Student: The target is a GTP-binding protein from Escherichia coli, possibly just one domain of it. Its sequence is: MIAESIDPSAVRQFIIQYNIAMQKQLAAHPELANDEVALQEVNAALFKEYLPLLQKSEPTIKQPVRWKNALGELNANLDISIADPAKSSSSTNKDIKSLNFNMKLPLNVATETAKQLNLSEGMDAEKAQKRADKQISGMMTLGQMLQLITIDNNTASLQLRYTPGKVFFNGQEMSEEEFMSRAGRFVH

The starting design is a 68-residue minibinder: MKMSSRLLFALFLLFFLSLIFSALRRYARAVDDDDDDDDDEAIRRAYEEFKREYRQHYEAFMEIRRRQ

Structure prediction before any mutation:
């Protein structure tokens, strides 16, 4: 099992549906790329349309994922906490209280999982192993180049925690604005 | 129809996570088993695609946030 089977169903559906709808809007209305006001209105409308996928949940959304094989265990967890409507002081009783995502992936477990997937596609054992080694090595290189994962003790990890005003990303605490500034470096 | 700034930022974080895993999955699917020694090129291509996709979504989110 690789990370694509780990995503929470409700969160995954929201992201997928929103992204599909945005692509459809941009394809149907190319002028939106150059009209900031219209694009903002489209974005706001799409958020409103697909937000209920998250809001139908209980106040806390938790999606743990655990996989075990002979070499060890893979763990990931997504925890989204929504503010209690009865205690909200504003008209936005659907406010986010916190978001927590953690993933730890021992590289030998990841490689064995990738091999099993390659075997299930019909590869012989030698090819399945060789491809798995390349897949995991390259994914780790890519993740480190993007500054998105850390590797320690042969284990890849990604940690993202948010409470209003604060972001904790892979061992570094920063403000929302500081995180946005760092993430914006990819656009330069 | 205003959205909470906290909700908008949380959605940005979820998109950010989604783009990370999408990039990793695209690379994993593109790996050639035996015949080509182009792993560095596949990694570079996935890196550039992530940057392109991220830029599009980052600009949209920043504009919405600015108007909120």

What is the site like?

Tutor: It is largely hydrophobic, built from helices and strands with charged residues around them, and the binder meets it with two helices and their connecting loop. All structures and outcomes here are computed, not measured.

Student: Would you keep the binder substitution D39E or drop it?

Tutor: Either way; predicted binding doesn't shift. In helix 2, D39 only grazes the target's K134. The longer glutamate rests against that lysine but forms no salt bridge. The starting design stays the best design so far.

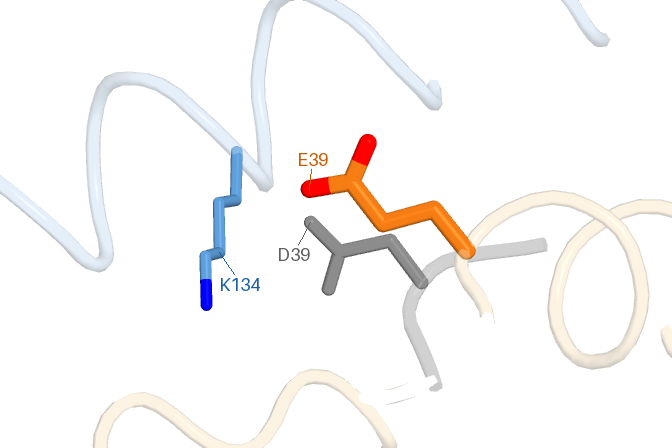
D39E beside K134, with the old side chain gray, the new one orange and target residues blue. In every panel, a dashed line is a polar contact in that particular model; the text goes by what most predictions agree on, which may be fewer bonds.

Student: Does I20L/Y58N enhance binding?

Tutor: No, the prediction is essentially unaltered, so neither is kept. In helix 1, leucine at 20 holds the target's L148 but loses L158. In helix 2, asparagine trades Y58's packing against the target's M180, G184 and V187 for a hydrogen bond to the M180 backbone.

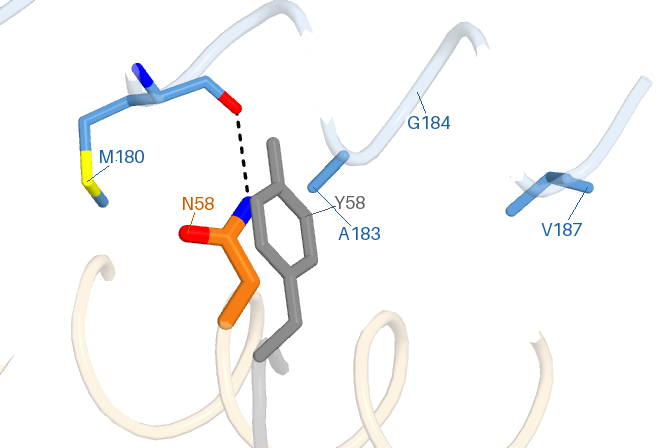
Y58N with target M180, A183, G184 and V187.

Student: Claim: L13F/A46G/E63Y binds better than the best design so far. Agree or disagree?

Tutor: Disagree; it is predicted to bind worse. F13 adds the target's L99 and V167 to the leucine's contacts, and Y63 reaches its Q40, but G46 nearly loses L142. The binder's F16 and L17 also lose contacts. The larger ring may crowd its neighbors, or glycine may weaken helix 2; this mutant cannot separate the causes.

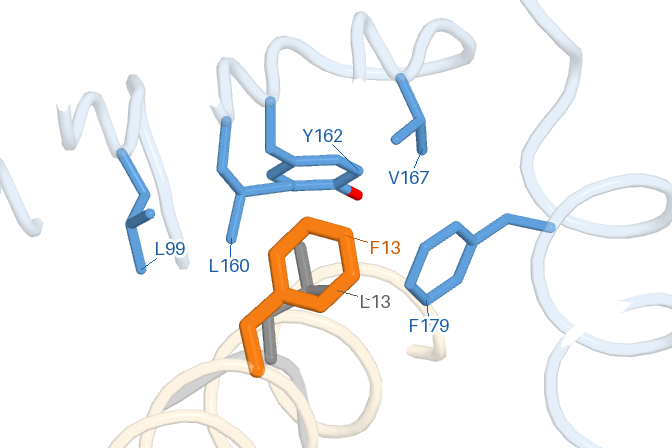
L13F with target L99, L160, Y162, V167 and F179.

Student: Is binding preserved, improved or reduced following I64A?

Tutor: Preserved, as modelled. Alanine near the end of helix 2 gives up isoleucine's contact with the target's F47, and the binder's F15 loses Y18 and F47 too. Those contacts seem dispensable, but without a gain I64 stays.

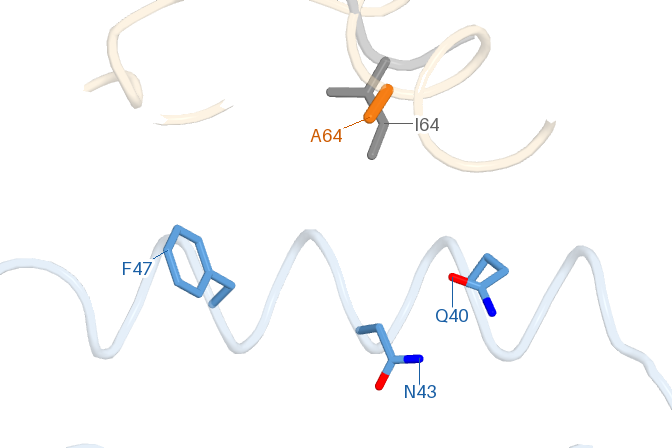
I64A with target Q40, N43 and F47.

Student: Would you keep F9L/F21Y or drop it?

Tutor: Drop it; predicted binding suffers. Both sit in helix 1. L9 retains the target's Y162, E176 and M180 but loses V167. F21 lies against the target's F101 and M103, whereas Y21 finds no lasting partner. A hydroxyl plausibly suits that greasy patch poorly, though it is not tried alone.

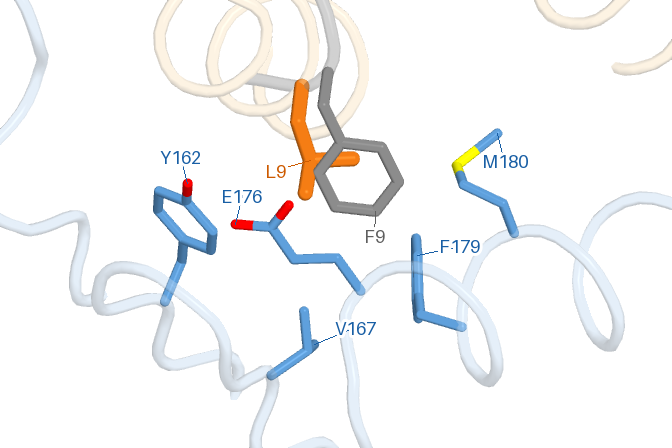
F9L with target Y162, V167, E176, F179 and M180.

Student: Is binding enhanced by I20Q/L24R/R55Q?

Tutor: No, it is predicted to be diminished. Q20 keeps the target's L148 but loses L158, R24 still lies on M139 and L142, and Q55 still meets V187. The partners hardly change, but putting an amide and a charge against hydrophobic residues probably costs favorable interactions with water.

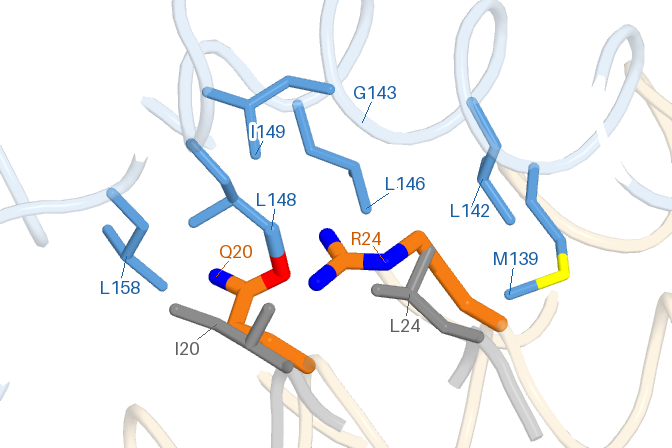
L24R and I20Q with target M139, L142, L146, L148 and L158.

Student: Claim: L11V/M62Q/R65K is a better binder. Do you agree?

Tutor: I disagree; the prediction is about equal, and the mutant is set aside. The shorter V11 keeps the target's F14 and F47 while losing L54. Position 62 only brushes M180 before and after, and neither residue at 65 holds the target, so little changes.

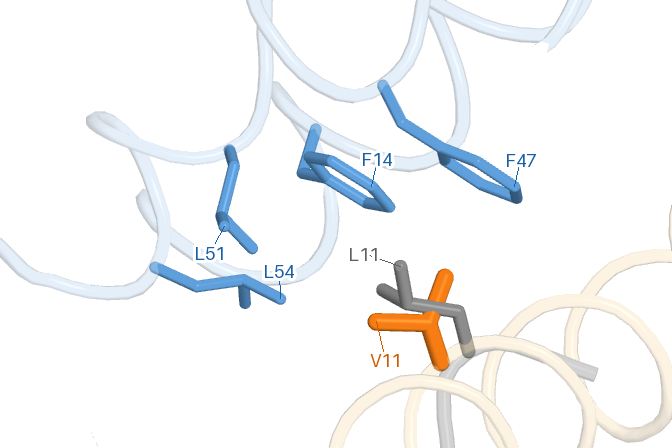
L11V with target F14, F47, L51 and L54.

Student: Does D34M preserve, improve or reduce binding?

Tutor: It preserves predicted binding, and D34 stays. Methionine removes the loop's salt bridge to the target's K130 and just skims K134. Meanwhile the binder's D32 pairs with R131, suggesting that this acidic loop has alternative ways to meet the target's basic residues.

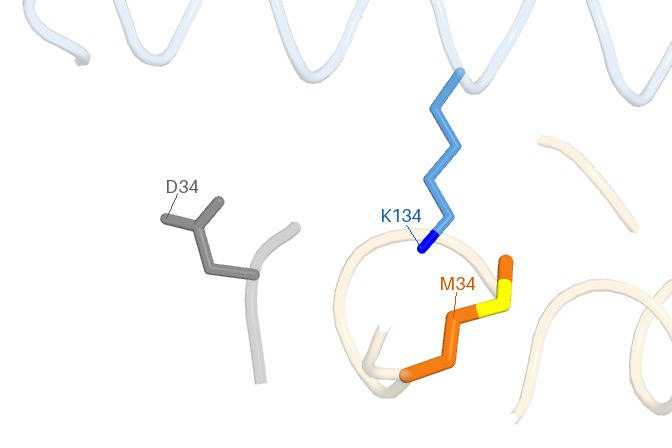
D34M near target K134, with the old binder laid onto the new pose.

Student: Keep or drop F9T/F16L/L24F?

Tutor: Either way; computed binding is about level, so we carry none forward. T9 loses the target's V167 and M180 but hydrogen-bonds to E176. L16 gives up L148 and F169 and scarcely reaches F179, while F24 adds G143 to M139 and L142. The binder also shifts position, so gains may be masking losses.

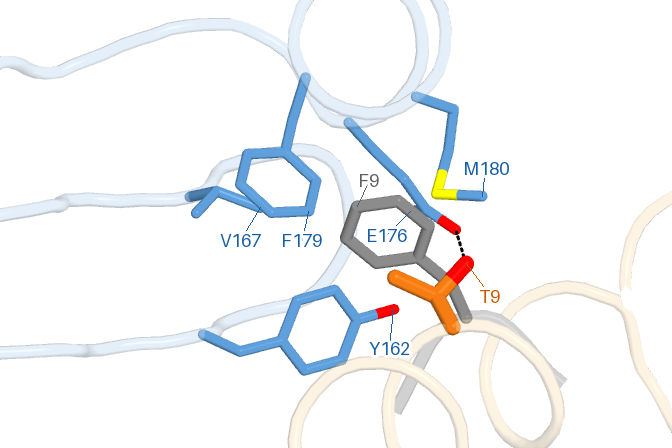
F9T with target Y162, V167, E176, F179 and M180.

Student: Does M1S/Y27F enhance binding?

Tutor: No, it is essentially unaltered in the model, and neither is adopted. Position 1 has no stable contact either way. F27 loses tyrosine's hydrogen bond to the target's K134 backbone but still covers Q135, G138 and M139. The ring seems to matter more than its hydroxyl.

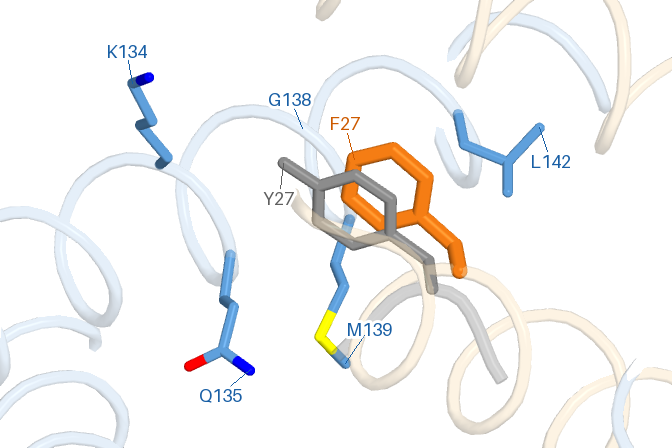
Y27F with target K134, Q135, G138, M139 and L142.

Student: Claim: R6S/D32G/R55K beats the best design so far. Agree or disagree?

Tutor: Agree, it is predicted to bind better and becomes the best design so far. Early in helix 1, R6 forms a salt bridge with the target's D95. Serine instead hydrogen-bonds to the backbone of D95 and I96 and nestles against I96. Loop position 32 remains marginal, and K55 keeps V187. The binder shifts, bringing M3 and L11 onto the target's A44. A small residue at 6 may permit that seating, but the credit belongs to the set.

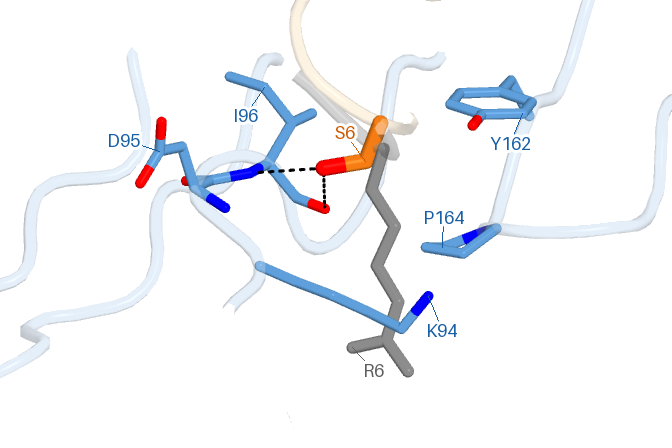
R6S with target K94, D95, I96, Y162 and P164.

Student: On that new base, is binding preserved, improved or reduced by L7M/S22R?

Tutor: Preserved, by prediction, so we leave both out. M7 keeps the target's F47 and I96 and exchanges K48 for K94, as one flexible hydrophobic chain replaces another. Neither serine nor arginine at 22 engages the target.

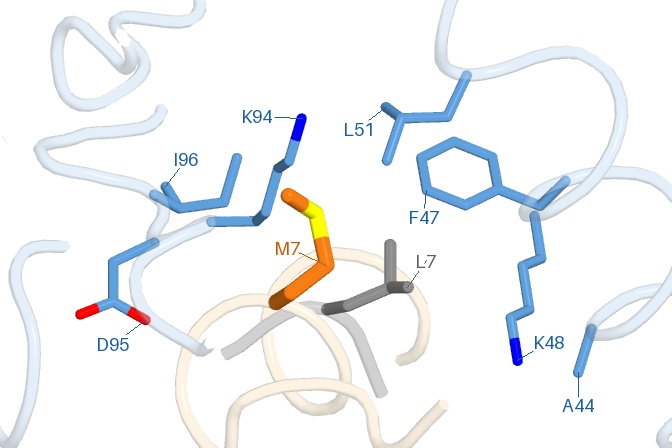
L7M with target F47, K48, K94 and I96.

Student: Would you keep D33E/Y54F or drop it?

Tutor: Keep it; predicted binding improves, making this the best design so far. In the loop, D33 has no consistent partner, while E33 reaches the target's M123. In helix 2, F54 covers the same A183, F186 and V187 as tyrosine. Removing a hydroxyl may suit that nonpolar surface, but either substitution could be responsible.

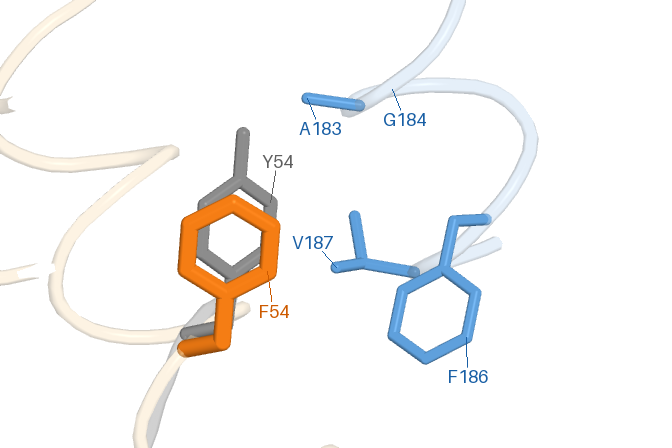
Y54F with target A183, G184, F186 and V187.

Student: Is binding enhanced by L8D/A23N/E33K?

Tutor: No, the computed result is essentially unaltered, and we keep none. L8 hardly meets the target, whereas D8 forms a salt bridge with its K48. N23, like alanine, stays at the fringe of L142. K33 leaves M123 and brings a positive charge near the target's R131, so attraction and repulsion may cancel.

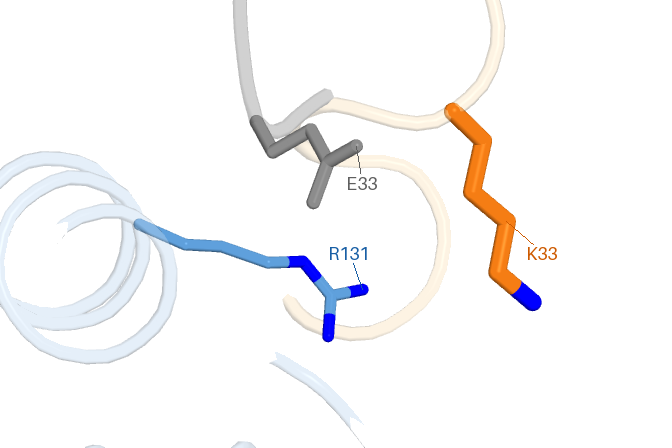
E33K near target R131, with the old binder laid onto the new pose.

Student: Claim: F9R/K55H/I64F is a better binder. Agree or disagree?

Tutor: Disagree; it is predicted to bind far worse. R9 gains a salt bridge with the target's E176 but loses V167 and M180, and the binder's L13 loses L160. H55 keeps V187, and F64 trades V37 for A44. Threonine at 9 loses the same partners in a mutant that holds level, so I suspect the bulky charge in a hydrophobic site, though the other substitutions may contribute.

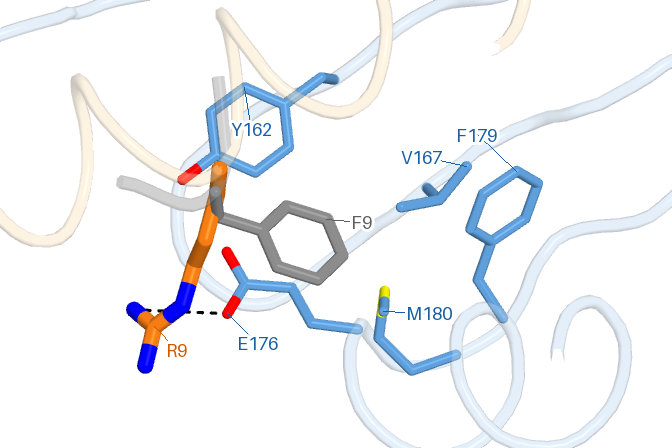
F9R with target Y162, V167, E176, F179 and M180.

Student: Is binding preserved, improved or reduced following F9A/F61Y?

Tutor: Preserved in the prediction, and neither is taken up. A9 retains only the target's Y162, while position 61 touches M180 with either ring. So the F9 ring appears dispensable, which suggests that the F9L/F21Y loss comes more from position 21.

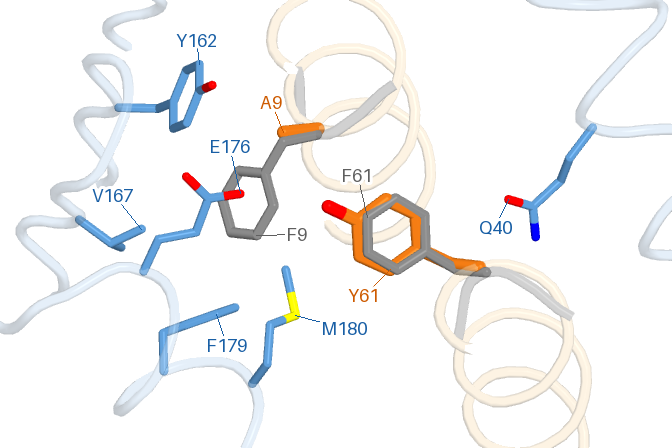
F9A and F61Y with target Q40, Y162, V167, E176, F179 and M180.

Student: Would you keep I20A or drop it?

Tutor: Keep it; predicted binding improves. Alanine retains the target's L148 and lets go of L158, while the binder's F21 gains L148 and F12 gains F179. Leucine and glutamine at 20 also lose L158, in mutants that do not improve, so the benefit probably comes from small size letting helix 1 settle.

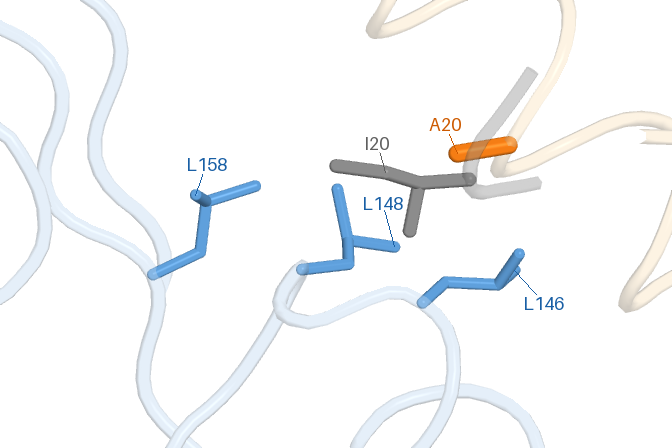
I20A with target L146, L148 and L158.

Student: Which design is best overall?

Tutor: That one, carrying R6S/I20A/D32G/D33E/Y54F/R55K. It is predicted to bind far better than the start, with a confidently modelled interface. Its sequence is: MKMSSSLLFALFLLFFLSLAFSALRRYARAVGEDDDDDDDEAIRRAYEEFKREFKQHYEAFMEIRRRQ

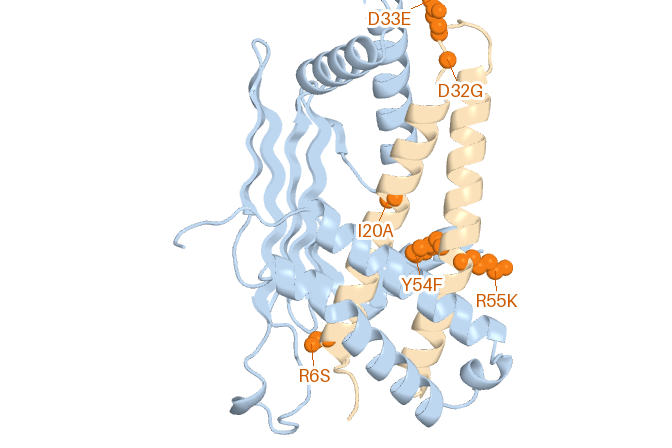
The final complex, with the target pale blue, the binder pale orange and side chains that differ from the start as orange spheres.

Student: What does this target want from a binder?

Tutor: The predictions favor a hydrophobic helix 1, with L7 and L11 on the target's F47, L13 and L17 on L160, F21 on F101 and M103, and a nonpolar residue at 24 on M139 and L142. Position 27 suits an aromatic ring. In helix 2, I43, Y47 and F50 cover the target's stretch from L142 to L146, while F54 and Y58 meet its C-terminal helix. Several of these are never varied, so their role is inferred from contacts.

Small side chains also have a place: alanine at 20 is favored on its own, and serine at 6 as part of a set. The loop tolerates varied chemistry, and extra contacts or salt bridges do not guarantee a predicted gain. The predictions caution against arginine at 9 or 24, glutamine at 20, tyrosine at 21, and phenylalanine at 13 paired with glycine at 46, although each appears only alongside other substitutions.